Q: The target is a NUDIX hydrolase from Halobacillus: MKKWQVHEKETYIDTPFVKVSRESCVLPNGATINDYIVNQYPDWVNAVVINKDYEMVLVHQYRHGAREFFSEIPAGKREQGETDIEGVIREVREETGYTSPYPPVLLGEYFVNPAVQTNRVKTYLMLEAEQTMQQKLDKTEDIHIEHVPFHEFFRKCQRGQLQTQLLSMNGYLLARSYLDDIGYFENGEIEI

The starting binder is a nanobody: QVQLVESGGGLVQAGGSLRLSCAASGSFRGVLFMGWYRQAPGKERELVAAIYLGIRSTYYADSVKGRFTISRDNAKNTVYLQMNSLKPEDTAVYYCAAINPRGGMDYWGQGTQVTVSS

Folding the sequences together gives this model.
Amino acid sequence: MKKWQVHEKETYIDTPFVKVSRESCVLPNGATINDYIVNQYPDWVNAVVINKDYEMVLVHQYRHGAREFFSEIPAGKREQGETDIEGVIREVREETGYTSPYPPVLLGEYFVNPAVQTNRVKTYLMLEAEQTMQQKLDKTEDIHIEHVPFHEFFRKCQRGQLQTQLLSMNGYLLARSYLDDIGYFENGEIEI
Amino acid sequence: QVQLVESGGGLVQAGGSLRLSCAASGSFRGVLFMGWYRQAPGKERELVAAIYLGIRSTYYADSVKGRFTISRDNAKNTVYLQMNSLKPEDTAVYYCAAINPRGGMDYWGQGTQVTVSS
């Protein structure tokens, strides 16, 4: 199994948000693909934020690509000069006003959609979070904060009571696996 | 419960190195991370470096990034802090900690003095 050879590349869109290119490729078996679309995005960060009452802190907003409303974990990209941890702390603070007394836990780093996108996401966990500030939103953001008990998020999504997206579900499942592994809920109020 | 025993502190000249060790025993259920805090006279205790259990993710305070390295020997259940390029500002009592965010059930060592002379 070998990588493809790119013999032509043409950039169609180049904005601060995305760079879209069309590539002509020769596959290892000699087959050609003339119109492979590649989207370049910056790397992303997101965070599963859990408060002292064991609720997920979610952001509810309109997503124009789907033309629907979504309940998601806070997310963004780091700014120039920031580490990924600094970036995720800032994004959570700006979108929700929440801060944590503990450093974020890196749960994982994954390619977002490697068939068509170049970027990765680093997914963090922020525990014992409290709202210490007001939201600080950009002009184009309209974000409402939601709270859902951590143990109910998955079931509510399955039942259609919350509409979410792949990165948020991934974050939840990573957080649940990690927290179960370390016994986070075993030291406390496990309700029957 | 967790028991923590630190070693490796001392007096060192600026630019020098020290390695702190924290031997740990007991049950680590509910522990989010093990790490090193420091407290200089008249200052609040601050987290310097942490190693997360279960995932092996790490954290460093900005003041020590690139100079300090936290590591863990799984077989010995021991956490190390390698401190390089030490500065007088690093002078503090260093505490090993195992942090359980639920109910404030944190575990602390007795502390070891690190003194960096100019």

Where do they meet?

A: The nanobody covers a largely hydrophobic patch formed by the target's Tyr102, Pro103, Val105, Leu107 and Leu127, beside a helix carrying Tyr178 and Ile182. Its CDR3 loop reaches the target's Tyr54 and Tyr184. Numbering runs sequentially along each chain, without an antibody scheme. All structures and binding outcomes here are computed, not measured.

Q: True or false: a mutant with Ile55→Phe and Asn100→Met would outperform the starting design.

A: False, it is predicted to underperform. Ile55 in CDR2 rests against the target's Leu107 and Tyr178, while Asn100 in CDR3 only grazes the target's Asn187. The mutant cannot be placed reliably, and neither substitution can be blamed alone.

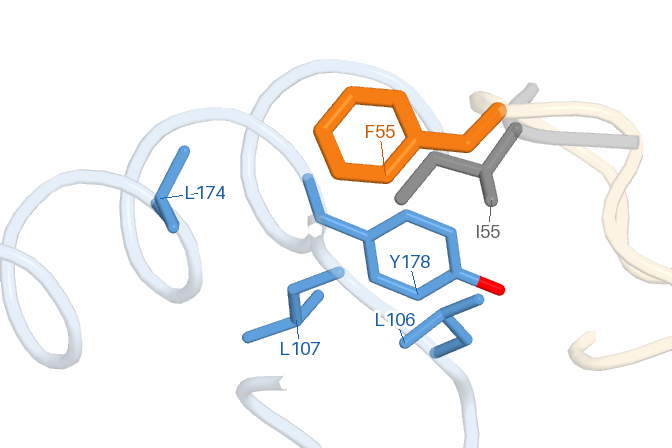
Ile55→Phe near the target's Leu107 and Tyr178, with the old side chain gray, the new one orange and target residues blue. Here and below, any dashes link polar atoms that lie close in one sampled model; a bond that most other predictions lack is treated as absent in the text.

Q: How does Tyr52→Arg look for binding?

A: Very poor; predicted binding deteriorates sharply. Tyr52 in CDR2 lies against the target's Val105 and hydrogen-bonds to its Pro103 backbone. No convincing bound arrangement emerges with arginine, perhaps because a flexible, charged side chain suits this nonpolar surface badly.

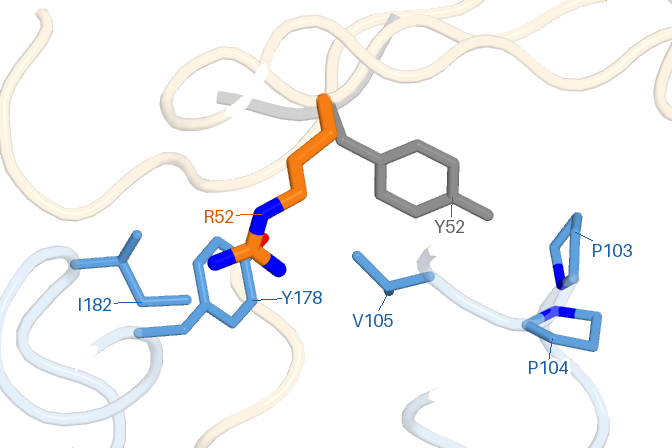
Tyr52→Arg, laid onto the earlier design's pose, near the target's Pro103 and Val105.

Q: Could Val31→Ile with Leu32→Phe boost affinity?

A: Yes, the pair boosts predicted binding, and this mutant becomes the current lead. In CDR1, residue 31 skims the target's Ile182 either way. Phe32 keeps leucine's contacts with the target's Tyr102, Leu127 and Tyr178, also reaches Val105, and hydrogen-bonds through its backbone to Tyr178. The ring plausibly fills the patch better, though the two substitutions are not separated.

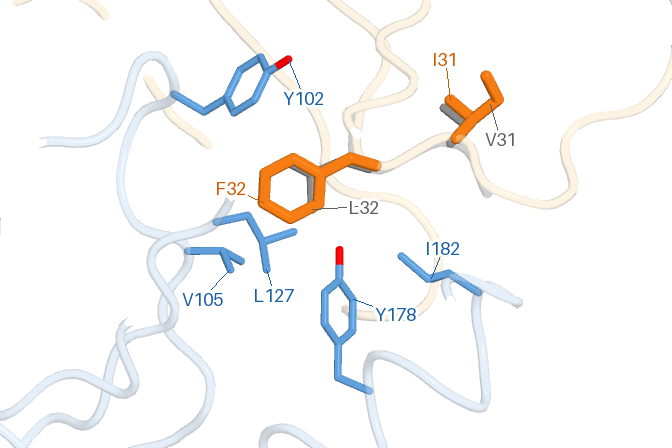
Val31→Ile and Leu32→Phe among the target's Tyr102, Val105, Leu127, Tyr178 and Ile182.

Q: Is binding preserved, improved or reduced following Leu53→Arg?

A: Preserved, in the prediction, so Leu53 stays. This CDR2 position keeps its backbone hydrogen bond to the target's Tyr178. Arginine also leans on the target's Ile182 and hydrogen-bonds to that residue's backbone, without apparent net benefit.

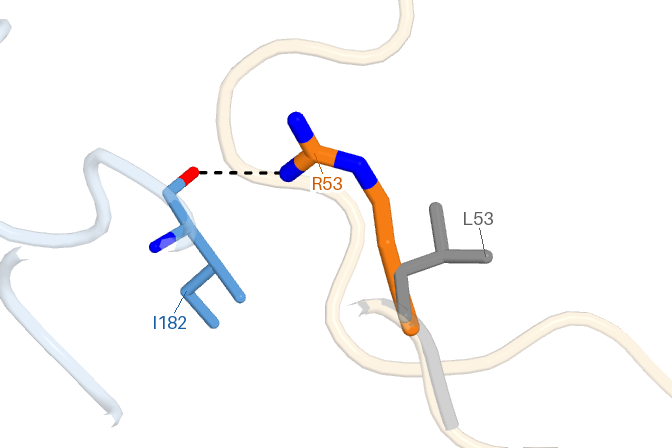
Leu53→Arg beside the target's Ile182.

Q: Would Gly30→Pro with Phe33→Leu compromise the binder's hold?

A: Yes, the modelled hold weakens. In CDR1, Pro30 meets the target's Gly183 but lacks glycine's backbone-to-backbone hydrogen bond with Ile182. Leu33 hardly reaches the target's Tyr102, where phenylalanine sits snugly. The binder's Arg29 also loses its bonds to the target's Asp181 and Glu186, and new contacts with the target's C-terminal tail do not compensate. Either substitution could be responsible.

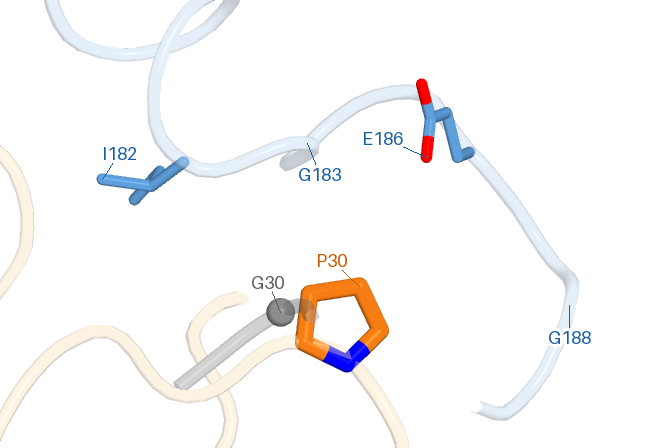
Gly30→Pro near the target's Ile182, Gly183 and Glu186.

Q: Would swapping the current lead for the Arg102→Asn mutant improve our hit?

A: No, it is predicted to be a lateral change, and arginine stays. Asparagine at this CDR3 position keeps the packing and hydrogen bonds with the target's Tyr54 and Tyr184. It gives up contact with the target's Phe185 and a salt bridge to Glu189, so those appear dispensable.

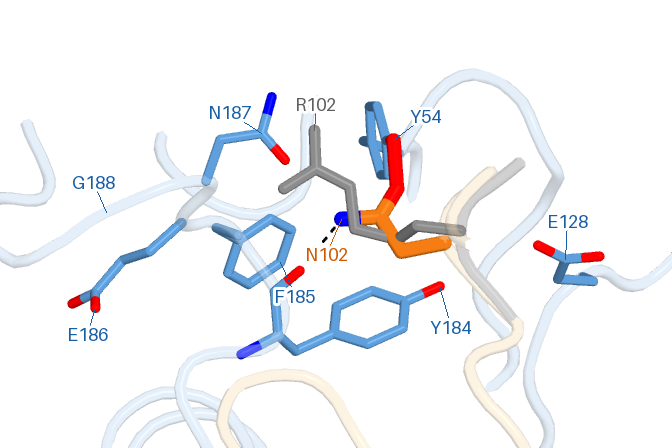
Arg102→Asn near the target's Tyr54, Tyr184 and Phe185.

Q: True or false: Phe33→Tyr would outperform the current lead.

A: False, the two are expected to tie, so Phe33 remains. Either ring rests on the target's Tyr102. The binder's Tyr52 and Ser57 gain hydrogen bonds to the target's backbone at Pro104 and Leu106, with no evident payoff.

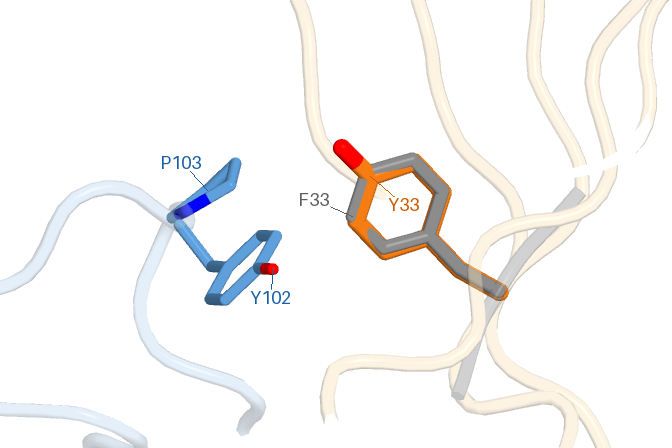
Phe33→Tyr beside the target's Tyr102 and Pro103.

Q: How does Gly30→Val with Tyr52→Ile look?

A: Very poor; computed binding falls steeply, with no trustworthy pose. The replaced residues supply hydrogen bonds to the target's backbone at Ile182 and Pro103, plus packing against its Val105. Branched side chains might fit badly at either position, but their effects cannot be untangled.

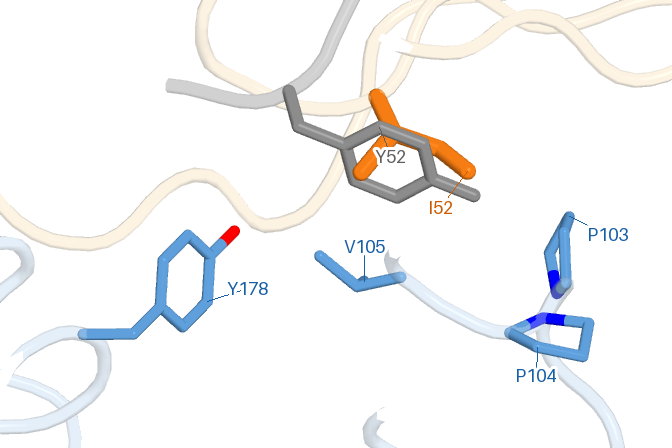
Tyr52→Ile near the target's Pro103, Pro104 and Val105.

Q: Could Asp106→Leu boost affinity?

A: No, it reduces predicted binding. Neither residue at this CDR3 position makes lasting contact with the target, yet the binder's Phe32 loses its packing against the target's Tyr178. An indirect effect on loop shape is possible, but the contacts do not establish a cause.

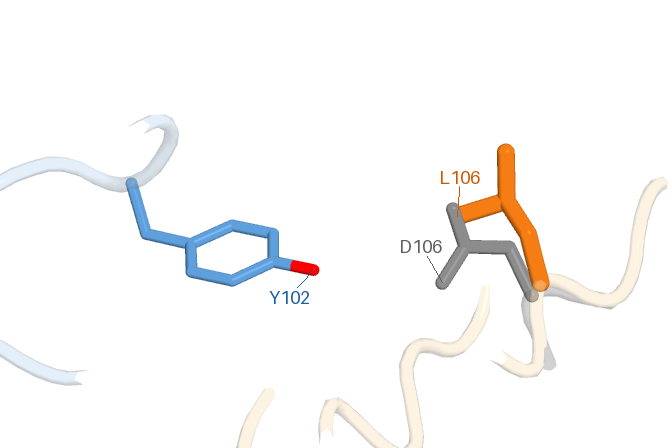
Asp106→Leu, shown with the target's Tyr102.

Q: Is binding preserved, improved or reduced following Ile55→Phe with Arg102→Asn?

A: Greatly reduced, by prediction, and the complex is too uncertain to show new contacts. Since Arg102→Asn alone is neutral, suspicion falls on Phe55 or the combination. A rigid ring may not fit where isoleucine meets the target's Leu107 and Tyr178.

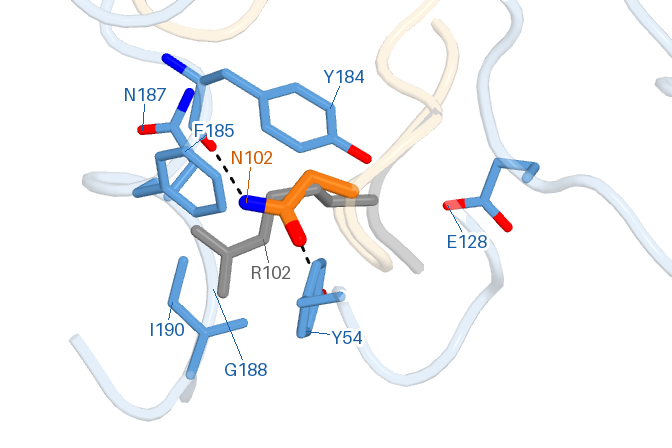
Arg102→Asn among the target's Tyr54, Glu128, Tyr184 and Phe185.

Q: Would Tyr52→Arg compromise the hold now that the current lead carries Ile31 and Phe32?

A: Yes, it is expected to compromise it severely. Again there is no dependable pose once arginine replaces the ring beside the target's Pro103 and Val105. The altered CDR1 does not rescue it.

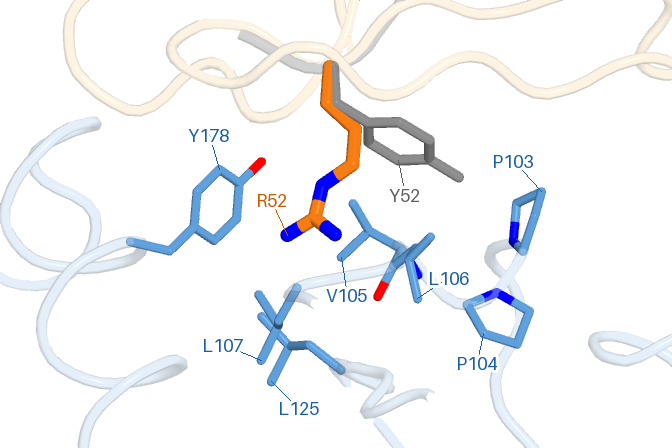
Tyr52→Arg, laid onto the earlier design's pose, near the target's Pro103, Val105 and Leu107.

Q: Would swapping the current lead for the Leu53→Trp mutant improve our hit?

A: No, it is a predicted setback. The backbone hydrogen bond to the target's Tyr178 persists, and the large indole finds no additional partner. Its bulk may be awkward here, though the contacts leave the decline unexplained.

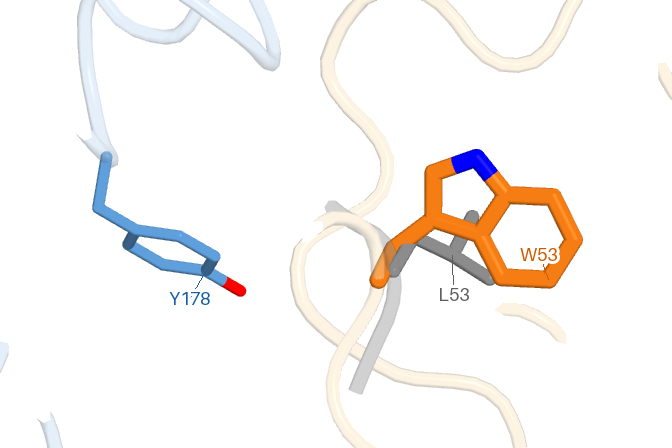
Leu53→Trp beside the target's Tyr178.

Q: True or false: Phe32→Ser would outperform the current lead.

A: False, it is computed to underperform. Serine adds a side-chain hydrogen bond to the target's Tyr178 but surrenders the packing against its Tyr102, Val105, Leu127 and Tyr178. The binder's Leu53 also loses its backbone hydrogen bond. A small polar group seems a poor replacement for hydrophobic bulk here.

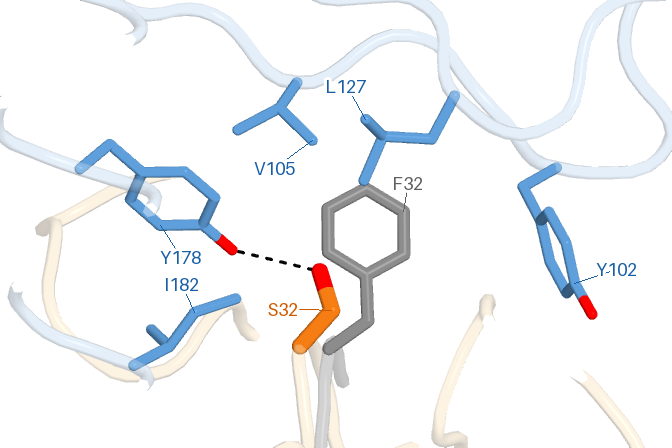
Phe32→Ser among the target's Tyr102, Val105, Leu127 and Tyr178.

Q: How does Tyr59→Val look for binding?

A: Poor; modelled binding deteriorates. Both residues at this CDR2 position touch the target's Pro103, and the mutant even gains hydrogen bonds elsewhere. The contacts offer no clear explanation, although a flat ring may cover proline better than valine does.

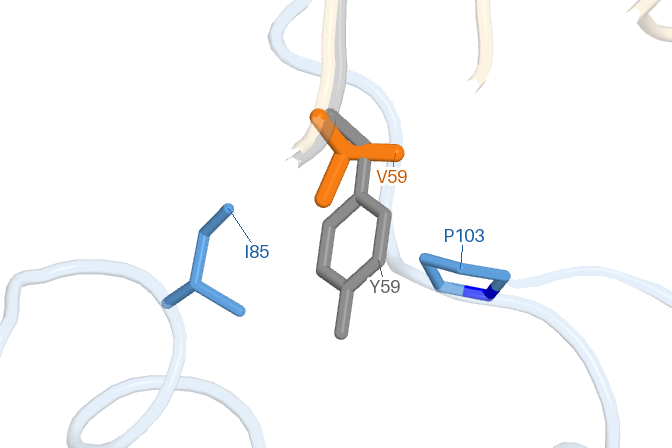
Tyr59→Val near the target's Ile85 and Pro103.

Q: Could Gly30→Glu boost affinity?

A: No, binding is expected to weaken. Glutamate merely brushes the target's Ile182 and Gly183, and the backbone hydrogen bond with Ile182 disappears, as does the bond from the binder's Arg29 to the target's Asp181. Having no side chain, glycine may let the two backbones approach closely.

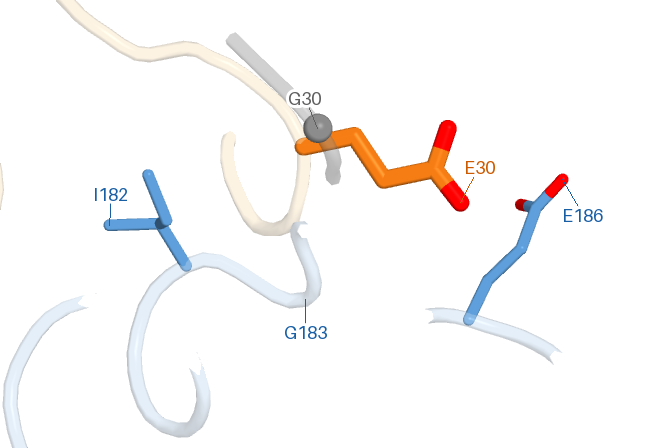
Gly30→Glu near the target's Ile182, Gly183 and Glu186.

Q: Is binding preserved, improved or reduced following Tyr59→Val with Pro101→Leu?

A: Predicted binding is greatly reduced, and the mutant has no reliable placement. In the current lead, Tyr59 covers the target's Pro103, and Pro101 in CDR3 nestles against the target's Tyr102, Glu128 and Tyr184. The drop exceeds that from Tyr59→Val alone, suggesting that leucine adds harm, perhaps by loosening a loop that proline stiffens.

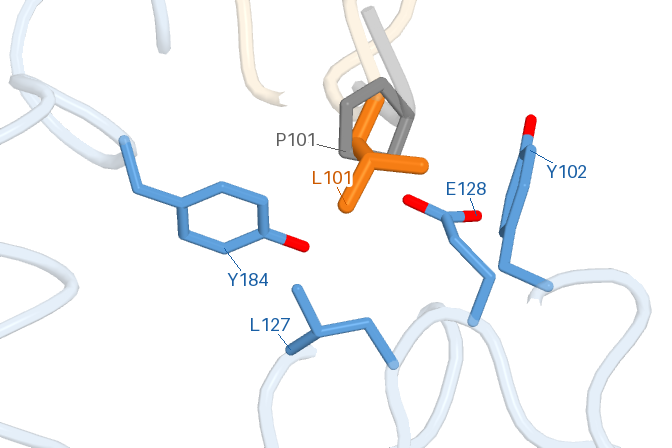
Pro101→Leu among the target's Tyr102, Leu127, Glu128 and Tyr184.

Q: Would Tyr52→Phe compromise the hold?

A: Unlikely; the hold is predicted to tighten, and this mutant becomes the current lead. Without the hydroxyl, the hydrogen bond to the target's Pro103 backbone goes, but the ring now lies against both Pro103 and Val105. The binder's Phe33 also reaches that proline, and its Ser57 hydrogen-bonds to the target's Leu106 backbone. Nonpolar packing seems worth more here than the lost bond.

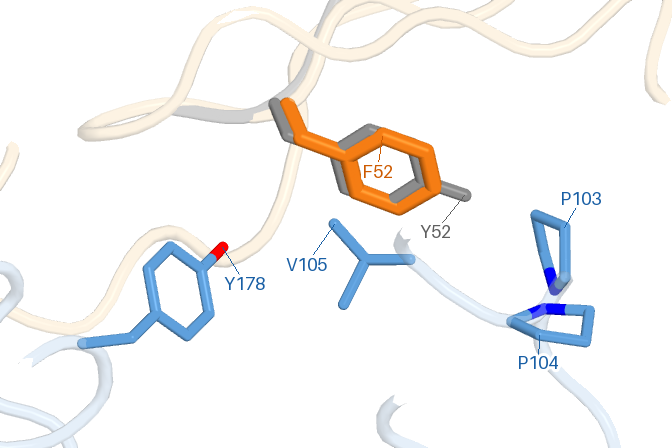
Tyr52→Phe beside the target's Pro103, Pro104 and Val105.

Q: Would swapping the current lead for the Leu53→Asn mutant improve our hit?

A: Yes, it is a predicted improvement, and Asn53 is carried forward. It keeps the backbone hydrogen bond to the target's Tyr178 and adds packing against Ile182. Arginine also reaches that isoleucine, without benefit, in the Tyr52 background, so asparagine's compact size or the neighbouring Phe52 may matter.

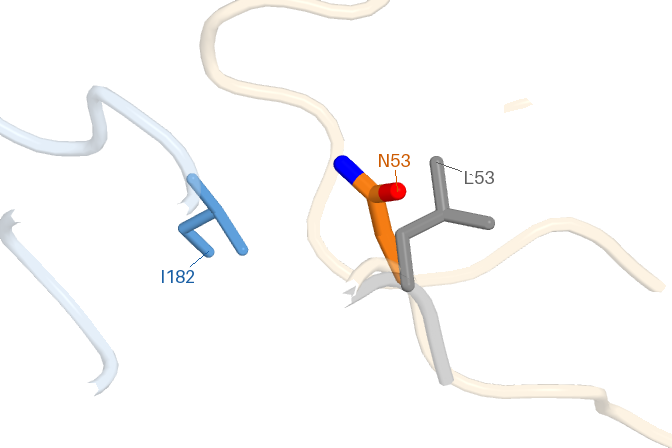
Leu53→Asn beside the target's Ile182.

Q: Which design comes out best overall?

A: The one combining Val31→Ile, Leu32→Phe, Tyr52→Phe and Leu53→Asn. It is predicted to bind far better than the start, with a confidently modelled interface.

Its sequence is: QVQLVESGGGLVQAGGSLRLSCAASGSFRGIFFMGWYRQAPGKERELVAAIFNGIRSTYYADSVKGRFTISRDNAKNTVYLQMNSLKPEDTAVYYCAAINPRGGMDYWGQGTQVTVSS

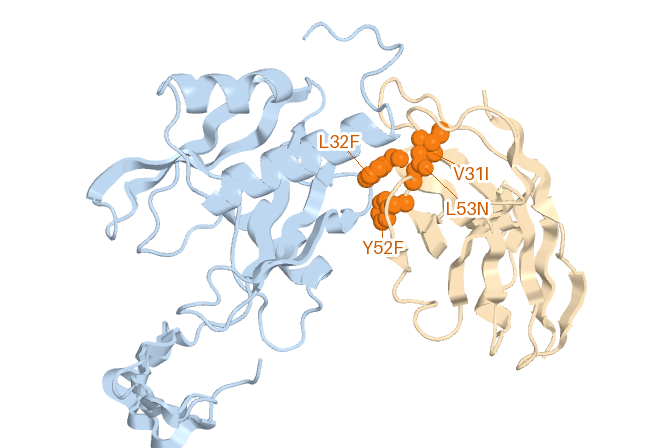
The whole final complex, with the target pale blue, the binder pale orange and side chains that differ from the start as orange spheres.

Q: What does this target want from a binder?

A: The predictions favor aromatic rings over its hydrophobic patch. The binder's Phe32 spans the target's Tyr102, Val105, Leu127 and Tyr178, and the binder's Phe52 covers the target's Pro103 through Val105. Around them, the binder does well with phenylalanine or tyrosine at 33, tyrosine at 59 and, on evidence from paired substitutions only, isoleucine at 55 and proline at 101.

Near the target's Ile182, they favor small binder residues: glycine at 30 for backbone pairing and asparagine at 53. Binder position 102 accepts arginine or asparagine, both engaging the target's Tyr54 and Tyr184.

In the binder, they argue against arginine at 52, serine at 32, tryptophan at 53, valine at 59 and probably phenylalanine at 55. They also discourage replacing Gly30, or putting leucine at 106 despite its lack of steady contact. Extra hydrogen bonds alone are no guarantee of better predicted binding; a close nonpolar fit appears to count for more.